# Mutations in a minibinder designed against FtsQ

The target was the cell division protein FtsQ from Fusobacterium.

Target sequence: MIPSQFLNLDIFKIKKINIGENSKILNEELSAVAEKIYDKSIWQIDMKKLKQELSKDIRLESVEISHDKVGELNFKVEEKELLYYAQIGERIYLMDKKGEVFGYFNERDKMSLPLLVSKDGKNVSSLVEVLSNLQEYSFYDSISQIYEVDRNRIDIILIDGTKIFTNTSVDKKKYKVAMALYFEIIKNKKIAYMDLRFQDFIIRYVEDDNGR

Starting binder sequence: MLRERLAEKLEEAKEEIKESGGDHNFKATARRPLETGDFYFEEIEVETDDGLRVVVFVWDEDDDEDEFFYRYR

Backbone model:
């Protein structure tokens, strides 16, 4: 047990707290935490508890706290990356690549991202799995919405209105082939839907008044 | 021989179309192969009695062996 007079020596007090580059809102919150621990002895700070409290923030992917120099702390946090919007029930959330919700949609900050639609959130992992199989292809940038119709049918809605009927059994190779077929067809026709769930591709065109 | 293979493809497509677009009575016309990039398809256009048009693009996921479209070299 160290006597309290040694615990309060100025050499043990926190005089500098380094916060990395993060979003403005997160840095403001981390700065507020830093103000509460500034000038306190490192012996008065439960670093494990502090890390645990910071890690409760669902916006954060990871939190590390270190002090390599006497009197200095380093807060190293990683924010979750926004990849999807998710409508769960009547509310729209921010979602990462793992399908984890970490914030609320703000129309002011809207970006061009796929919208996952789910009534109760139970099928979100299936939707994320389908999207992950498409992420590396240019076709991904055309995705507007994705939602589950039933156990064997997930619908993808493209920006041009094309529907794609799929499921979790459709692999990356079939999406690559589907993309090649899609781009060839849209040179001359509008697609109502493409069904990828079978061995073959089933396509319905948008018909006009003269039945084409 | 080719007509028999087309008839088999049509029967397979009817089942897929039922799953995709519902029950229809079918009349089919085979179309020429479509080639795009490294991929080959046989296009089968299906028209129902009520004028609904659906197109089936037949594709062989694994064609590293002697597949139907690659028997002619």
């Amino acid at each position: 047990m160290i006597p309290s007079q040694f615990l309060n020596l100025d050499i043990f007090k926190i005089k500098k707290i380094n916060i990395g580059e993060n979003s403005k809102i997160l840095n403001e919150e981390l700065s507020a935490v830093a103000e509460k621990i500034y000038d306190k002895s490192i012996w008065q700070i439960d670093m494990k508890k502090l890390k645990q409290e910071l890690s409760k923030d669902i916006r954060l992917e990871s939190v590390e706290i270190s002090h390599d120099k006497v009197g200095e702390l380093n807060f190293k946090v990683e924010e979750k990356e926004l990849l999807y919007y998710a409508q769960i029930g009547e509310r729209i959330y921010l979602m990462d690549k793992k399908g984890e919700v970490f914030g609320y949609f703000n129309e002011r900050d809207k970006m061009s991202l796929p919208l996952l639609v789910s009534k109760d959130g139970k099928n979100v992992s299936s939707l994320v799995e389908v999207l992950s199989n498409l992420q590396e292809y240019s076709f991904y940038d055309s995705i507007s919405q994705i939602y589950e119709v039933d156990r064997n049918r997930i619908d993808i809605i493209l920006i041009d209105g094309t529907k794609i009927f799929t499921n979790t059994s459709v692999d990356k190779k079939k999406y690559k082939v589907a993309m090649a077929l899609y781009f060839e067809i849209i040179k001359n026709k509008k697609i109502a839907y493409m069904d990828l769930r079978f061995q073959d591709f089933i396509i319905r065109y948008v018909e006009d008044d003269n039945g084409r | 021989m080719l007509r028999e293979r087309l008839a088999e493809k049509l029967e397979e497509a009817k089942e897929e179309i039922k799953e995709s677009g519902g029950d229809h009575n079918f009349k089919a016309t085979a179309r020429r192969p479509l080639e795009t990039g490294d991929f080959y398809f046989e296009e089968i256009e299906v028209e129902t009695d009520d004028g609904l048009r659906v197109v089936v693009f037949v594709w062989d996921e694994d064609d590293d062996e002697d597949e139907f479209f690659y028997r002619y070299r």

Binding was never measured, and every structure and outcome described here came from a computational prediction.

## V58L

V58, in the binder's third strand, rested against the target's D200. Its replacement by leucine left the calculation indifferent, so the starting design remained the template, the best design so far, against which the next mutant was compared. L58 touched the same aspartate, and its extra carbon apparently found nothing further to cover.

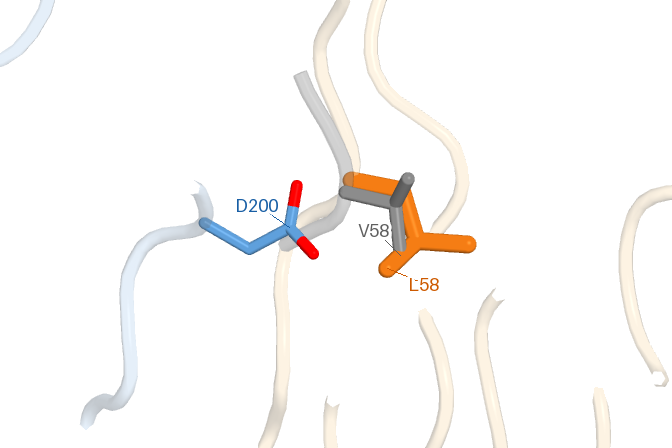
V58L beside D200, with the old side chain in gray, the new one in orange and target residues in blue. Here and below, any dashes link polar atoms that lie close in one sampled model; only those that persist from model to model count as bonds in the text.

## V54Y

In the same strand, V54 only grazed the target's Y193, I202 and I203. The tyrosine mutant was favored by the calculation and became the template. Y54 lay against the target's Y205 and formed a backbone hydrogen bond with I203. The binder shifted, its strand pairing slipping by one residue, so that position 56 now paired with the target's F201 in place of position 57. The gain may have reflected this rearrangement as much as the aromatic contact.

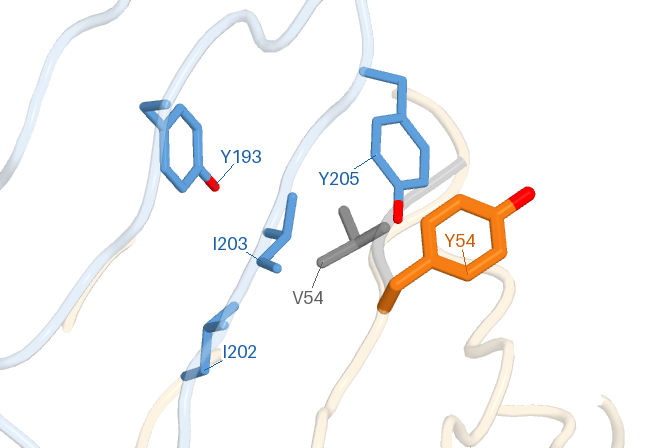
V54Y with target residues Y193, I202, I203 and Y205.

## V56F

The binder's V56 now touched the target's L181 and I203, besides pairing with the backbone of F201. With phenylalanine here, predicted binding was essentially unchanged, and valine was retained. The pose moved again, and F56 met the target's I202 instead. The ring seemed to exchange one hydrophobic contact for another without net benefit.

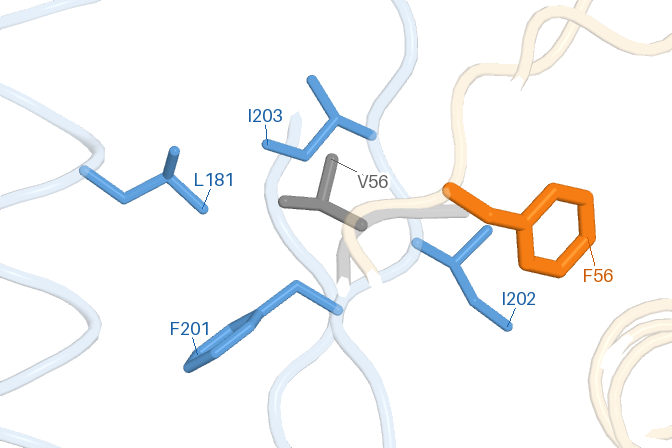
V56F with target residues L181, F201, I202 and I203.

## I17L + V56N

I17, in the binder's helix, leaned on the target's I202, while V56 lay against L181 and I203. The double mutant was expected to be a weaker binder and was dropped. L17 preserved the helix contact, and N56 kept L181 and the backbone bond to F201 but lost I203. A polar amide probably suited this hydrophobic patch poorly, although neither mutation was tested alone.

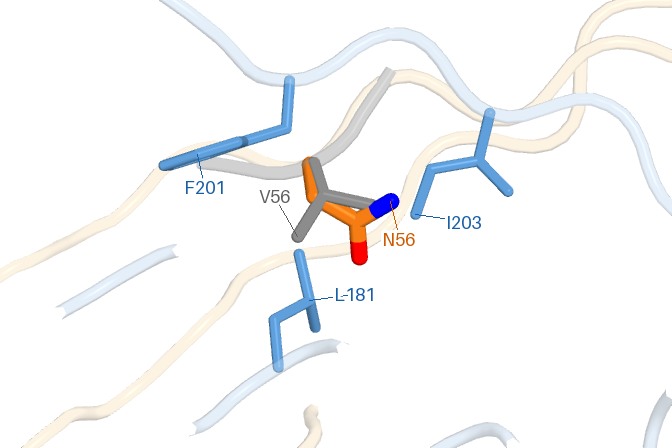
V56N with target residues L181, F201 and I203.

## S20H + R53I

The binder's S20 scarcely reached the target's R197. Its R53 hydrogen-bonded to the target's Y193 but lay against R204, another positive residue. The calculation favored the paired mutations, and both entered the template.

H20 contacted the target's F165, Y193, D195 and I202, with hydrogen bonds to Y193 and D195 and a backbone-mediated one to R204. I53 settled against I202, and the binder's E19 gained a salt bridge to R197. Histidine, being both aromatic and polar, plausibly matched this mixed surface, while isoleucine removed a charge repulsion. Their contributions could not be separated.

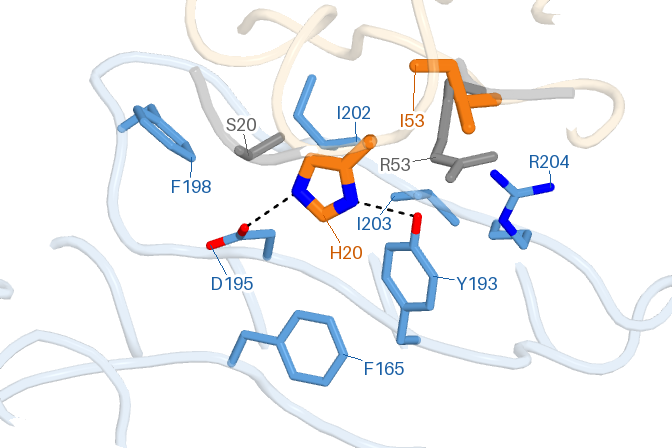
S20H + R53I, with the old binder laid onto the new pose, among target residues including F165, Y193, D195, I202 and R204.

## E16Y

E16, in the binder's helix, touched the target's F198 and I202 and held its negative charge near D200. Tyrosine in its place was disfavored by the calculation and was not kept. Y16 retained both hydrophobic contacts, but the binder's E19 lost its salt bridge, and H20 lost its contact with F165 and its hydrogen bond to Y193. The bulky ring may have disturbed its neighbors enough to outweigh the removal of the charge.

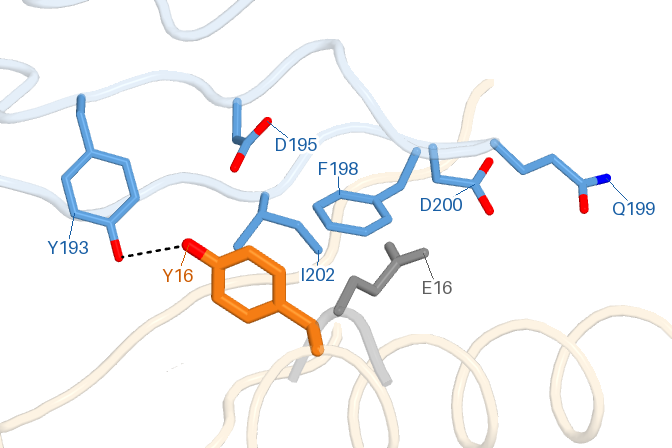
E16Y with target residues including F198, D200 and I202.

## H20F + Y54I

The binder's H20 hydrogen-bonded to the target's Y193 and D195, and Y54 lay along Y205. Changing them to phenylalanine and isoleucine gave a mutant expected to be a far weaker binder, and the template stood. The complex could not be modelled with confidence, so no new contacts could be assigned. Phenylalanine cannot make histidine's side-chain hydrogen bonds, and isoleucine lacks tyrosine's ring; either loss, or both, could have been responsible.

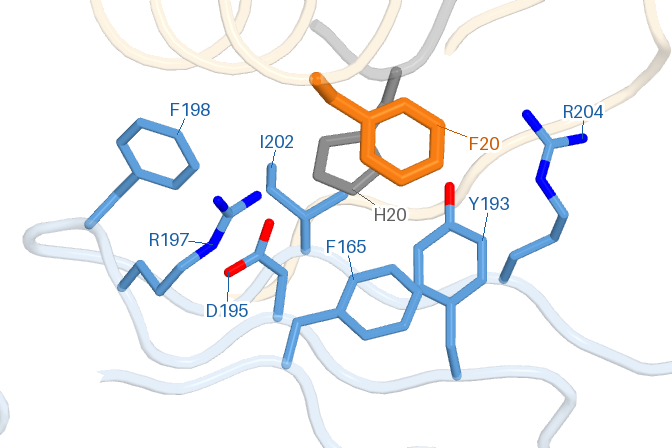
H20F, laid onto the earlier design's pose, near target residues including F165, Y193, D195 and I202.

## E16Q

The binder's E16, still against the target's F198 and I202 and close to D200, was next changed to glutamine. This mutant was favored by the calculation and became the template. Q16 kept the F198 contact, though not the one with I202. Since tyrosine had also removed the charge, the likely advantage of glutamine was that it relieved repulsion from D200 while keeping nearly the shape of glutamate.

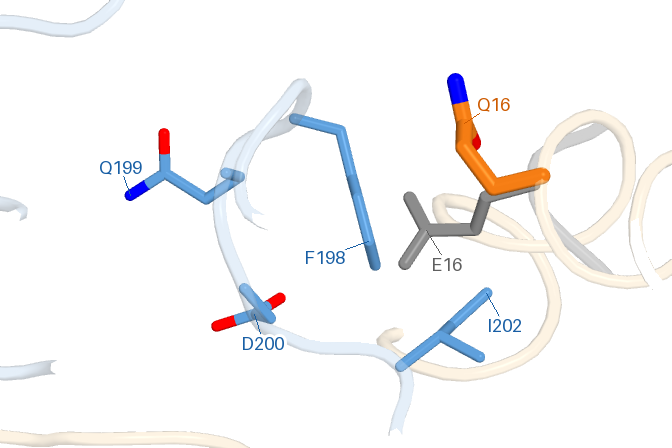
E16Q with target residues F198, Q199, D200 and I202.

## V56W + V58H

These binder valines faced a hydrophobic stretch of the target, V56 touching L181 and I203, and V58 touching V177 and F201. Weaker binding was expected of the double mutant, so both valines stayed. W56 added contacts with the target's I185 and F201 and a hydrogen bond to Y205, whereas H58 retained only V177. A polar histidine or an oversized tryptophan may have been at fault; the extra contacts did not, in any case, improve the prediction.

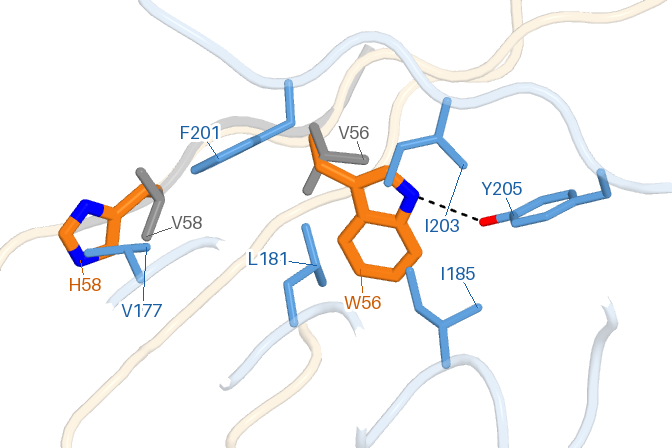
V56W + V58H with target residues V177, L181, I185, F201, I203 and Y205.

## E35N + F39L

E35, in the binder's first strand, only brushed the target's E184, while F39, in the second, covered V177 and A180 on a target helix. The calculation disfavored this combination, which was discarded. Neither N35 nor L39 kept a consistent contact with the target, although the binder's Q16 gained hydrogen bonds to D200. Leucine's shorter reach was the more plausible cause, but it was not isolated.

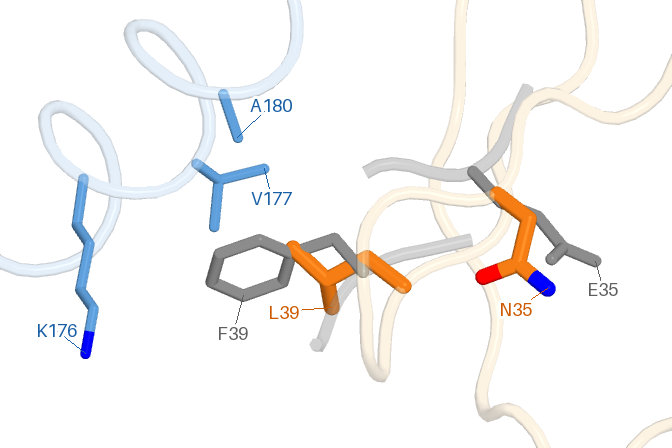
E35N + F39L near target residues K176, V177 and A180.

## V56F

Phenylalanine was tried again at binder position 56, where valine still touched the target's L181 and I203 and paired with F201. On this template the mutant was expected to be a weaker binder and was set aside. As before, the pose shifted and F56 met I202, but now the binder's H20 lost its hold on I202 and R204. The displacement perhaps cost more once the helix had these contacts to lose.

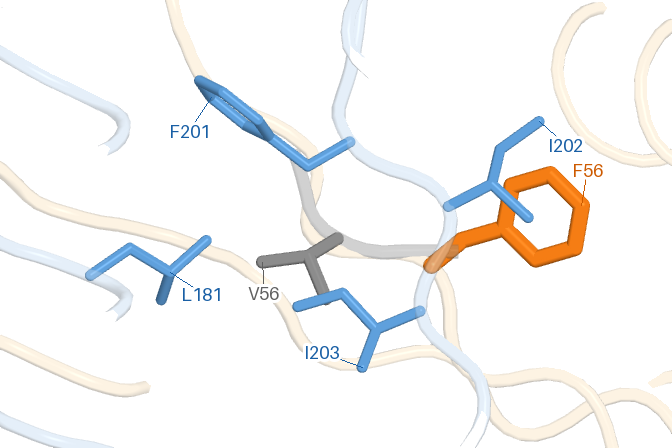
V56F with target residues L181, F201, I202 and I203.

## E12R

The binder's E12 placed another negative charge near the target's D200. Reversing it with arginine gave a mutant expected to be a stronger binder, which was adopted as the template. R12 formed a salt bridge with D200 and lay against the target's Q199. The binder's Q16 also gained hydrogen bonds to the D200 side chain and the backbone of both residues. Turning repulsion into attraction probably secured the helix against this target loop.

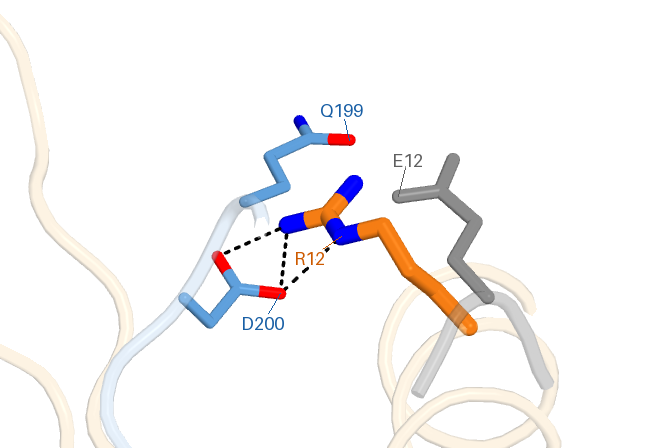
E12R with target residues Q199 and D200.

## T36A + L52Q

The binder's T36 sat against the target's A180 and E184, and L52 made only marginal contact with R204. The calculation favored the double mutant, and both mutations were carried forward. A36 maintained threonine's contacts with less bulk, while Q52 hydrogen-bonded to R204. The binder shifted back to its original strand pairing, and its I17, L34 and F41 regained the target's I202, E184 and F201, respectively. A closer fit at the target helix, the new hydrogen bond, or both may have accounted for the gain.

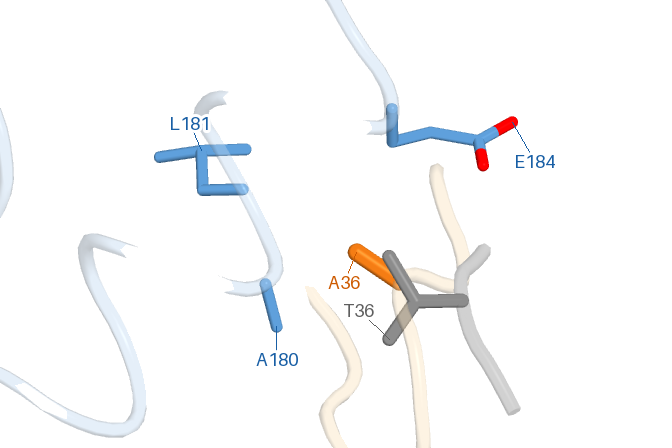
T36A with target residues A180, L181 and E184.

## V56F

In this pose, the binder's V56 only skimmed the target's D200, F201 and I202. Phenylalanine was disfavored by the calculation, leaving the template unchanged. F56 again reached I202, but the binder's Q16 lost its hydrogen bonds to Q199 and D200. On each template the ring had gone to the same spot, where it may have competed with the binder's own helix.

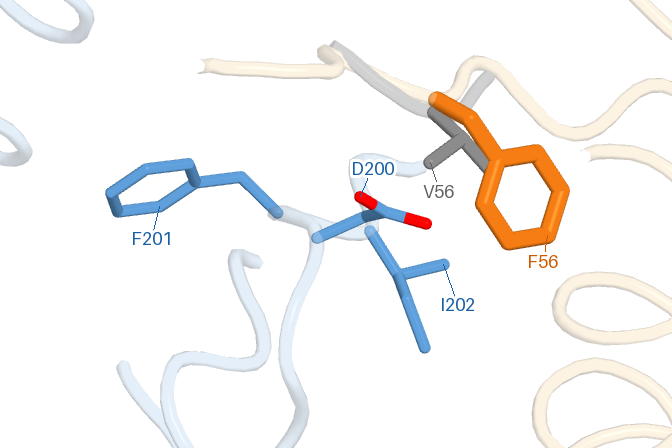
V56F with target residues D200, F201 and I202.

## K27R

K27, in the binder's first strand, had no lasting contact with the target. The arginine mutant was expected to bind more weakly and was not retained. R27 made no lasting contact either, so the interface offered no explanation.

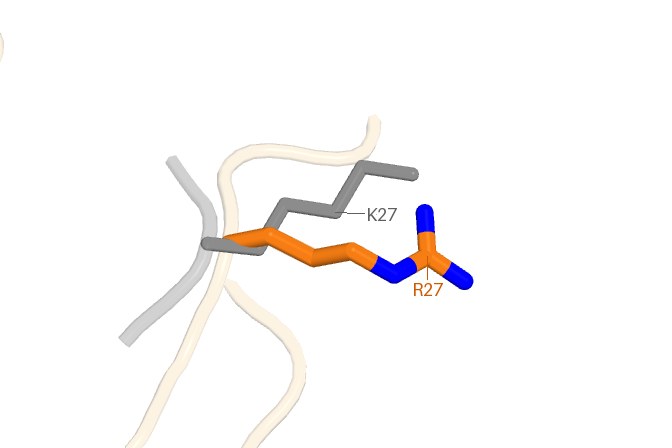
K27R, with no target residue close enough to be drawn.

## The resulting design and what the predictions favored

The best design carried E12R + E16Q + S20H + T36A + L52Q + R53I + V54Y. Its interface was modelled with confidence, and it was expected to be a far stronger binder than the starting design.

Final binder sequence: MLRERLAEKLERAKEQIKEHGGDHNFKATARRPLEAGDFYFEEIEVETDDGQIYVVFVWDEDDDEDEFFYRYR

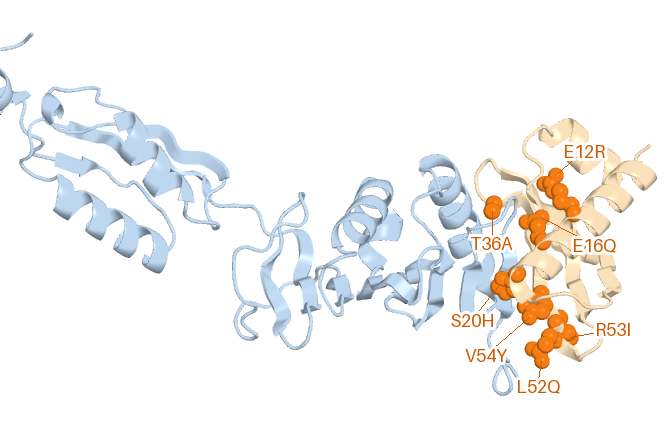
The final complex, with the target in pale blue, the binder in pale orange and side chains that differ from the start as orange spheres.

The predictions favored a binder that paired with the target's strand at F201 and I203 and covered the adjoining hydrophobic surface. Binder V55 and F57 supplied the backbone bonds, while the aromatic F39, F41, F57 and W59 together covered target V177, A180, L181, I185 and F201. Along the binder's helix, the preferred residues were a positive R12 and a neutral, polar Q16 facing target D200, with a hydrogen-bonding H20 at target Y193 and D195. Near target R204, the favored designs carried a polar Q52, an uncharged I53 and an aromatic Y54, and a small A36 sufficed against target A180. The residues at 20, 36, 52 and 53 were supported only as members of pairs.

The calculations argued against negative charge near target D200, a bulky ring at binder position 16, and removing H20 and Y54 together. Shortening F39 was also suspect. At binder position 56, no larger or more polar replacement, alone or in combination, was predicted to improve on valine.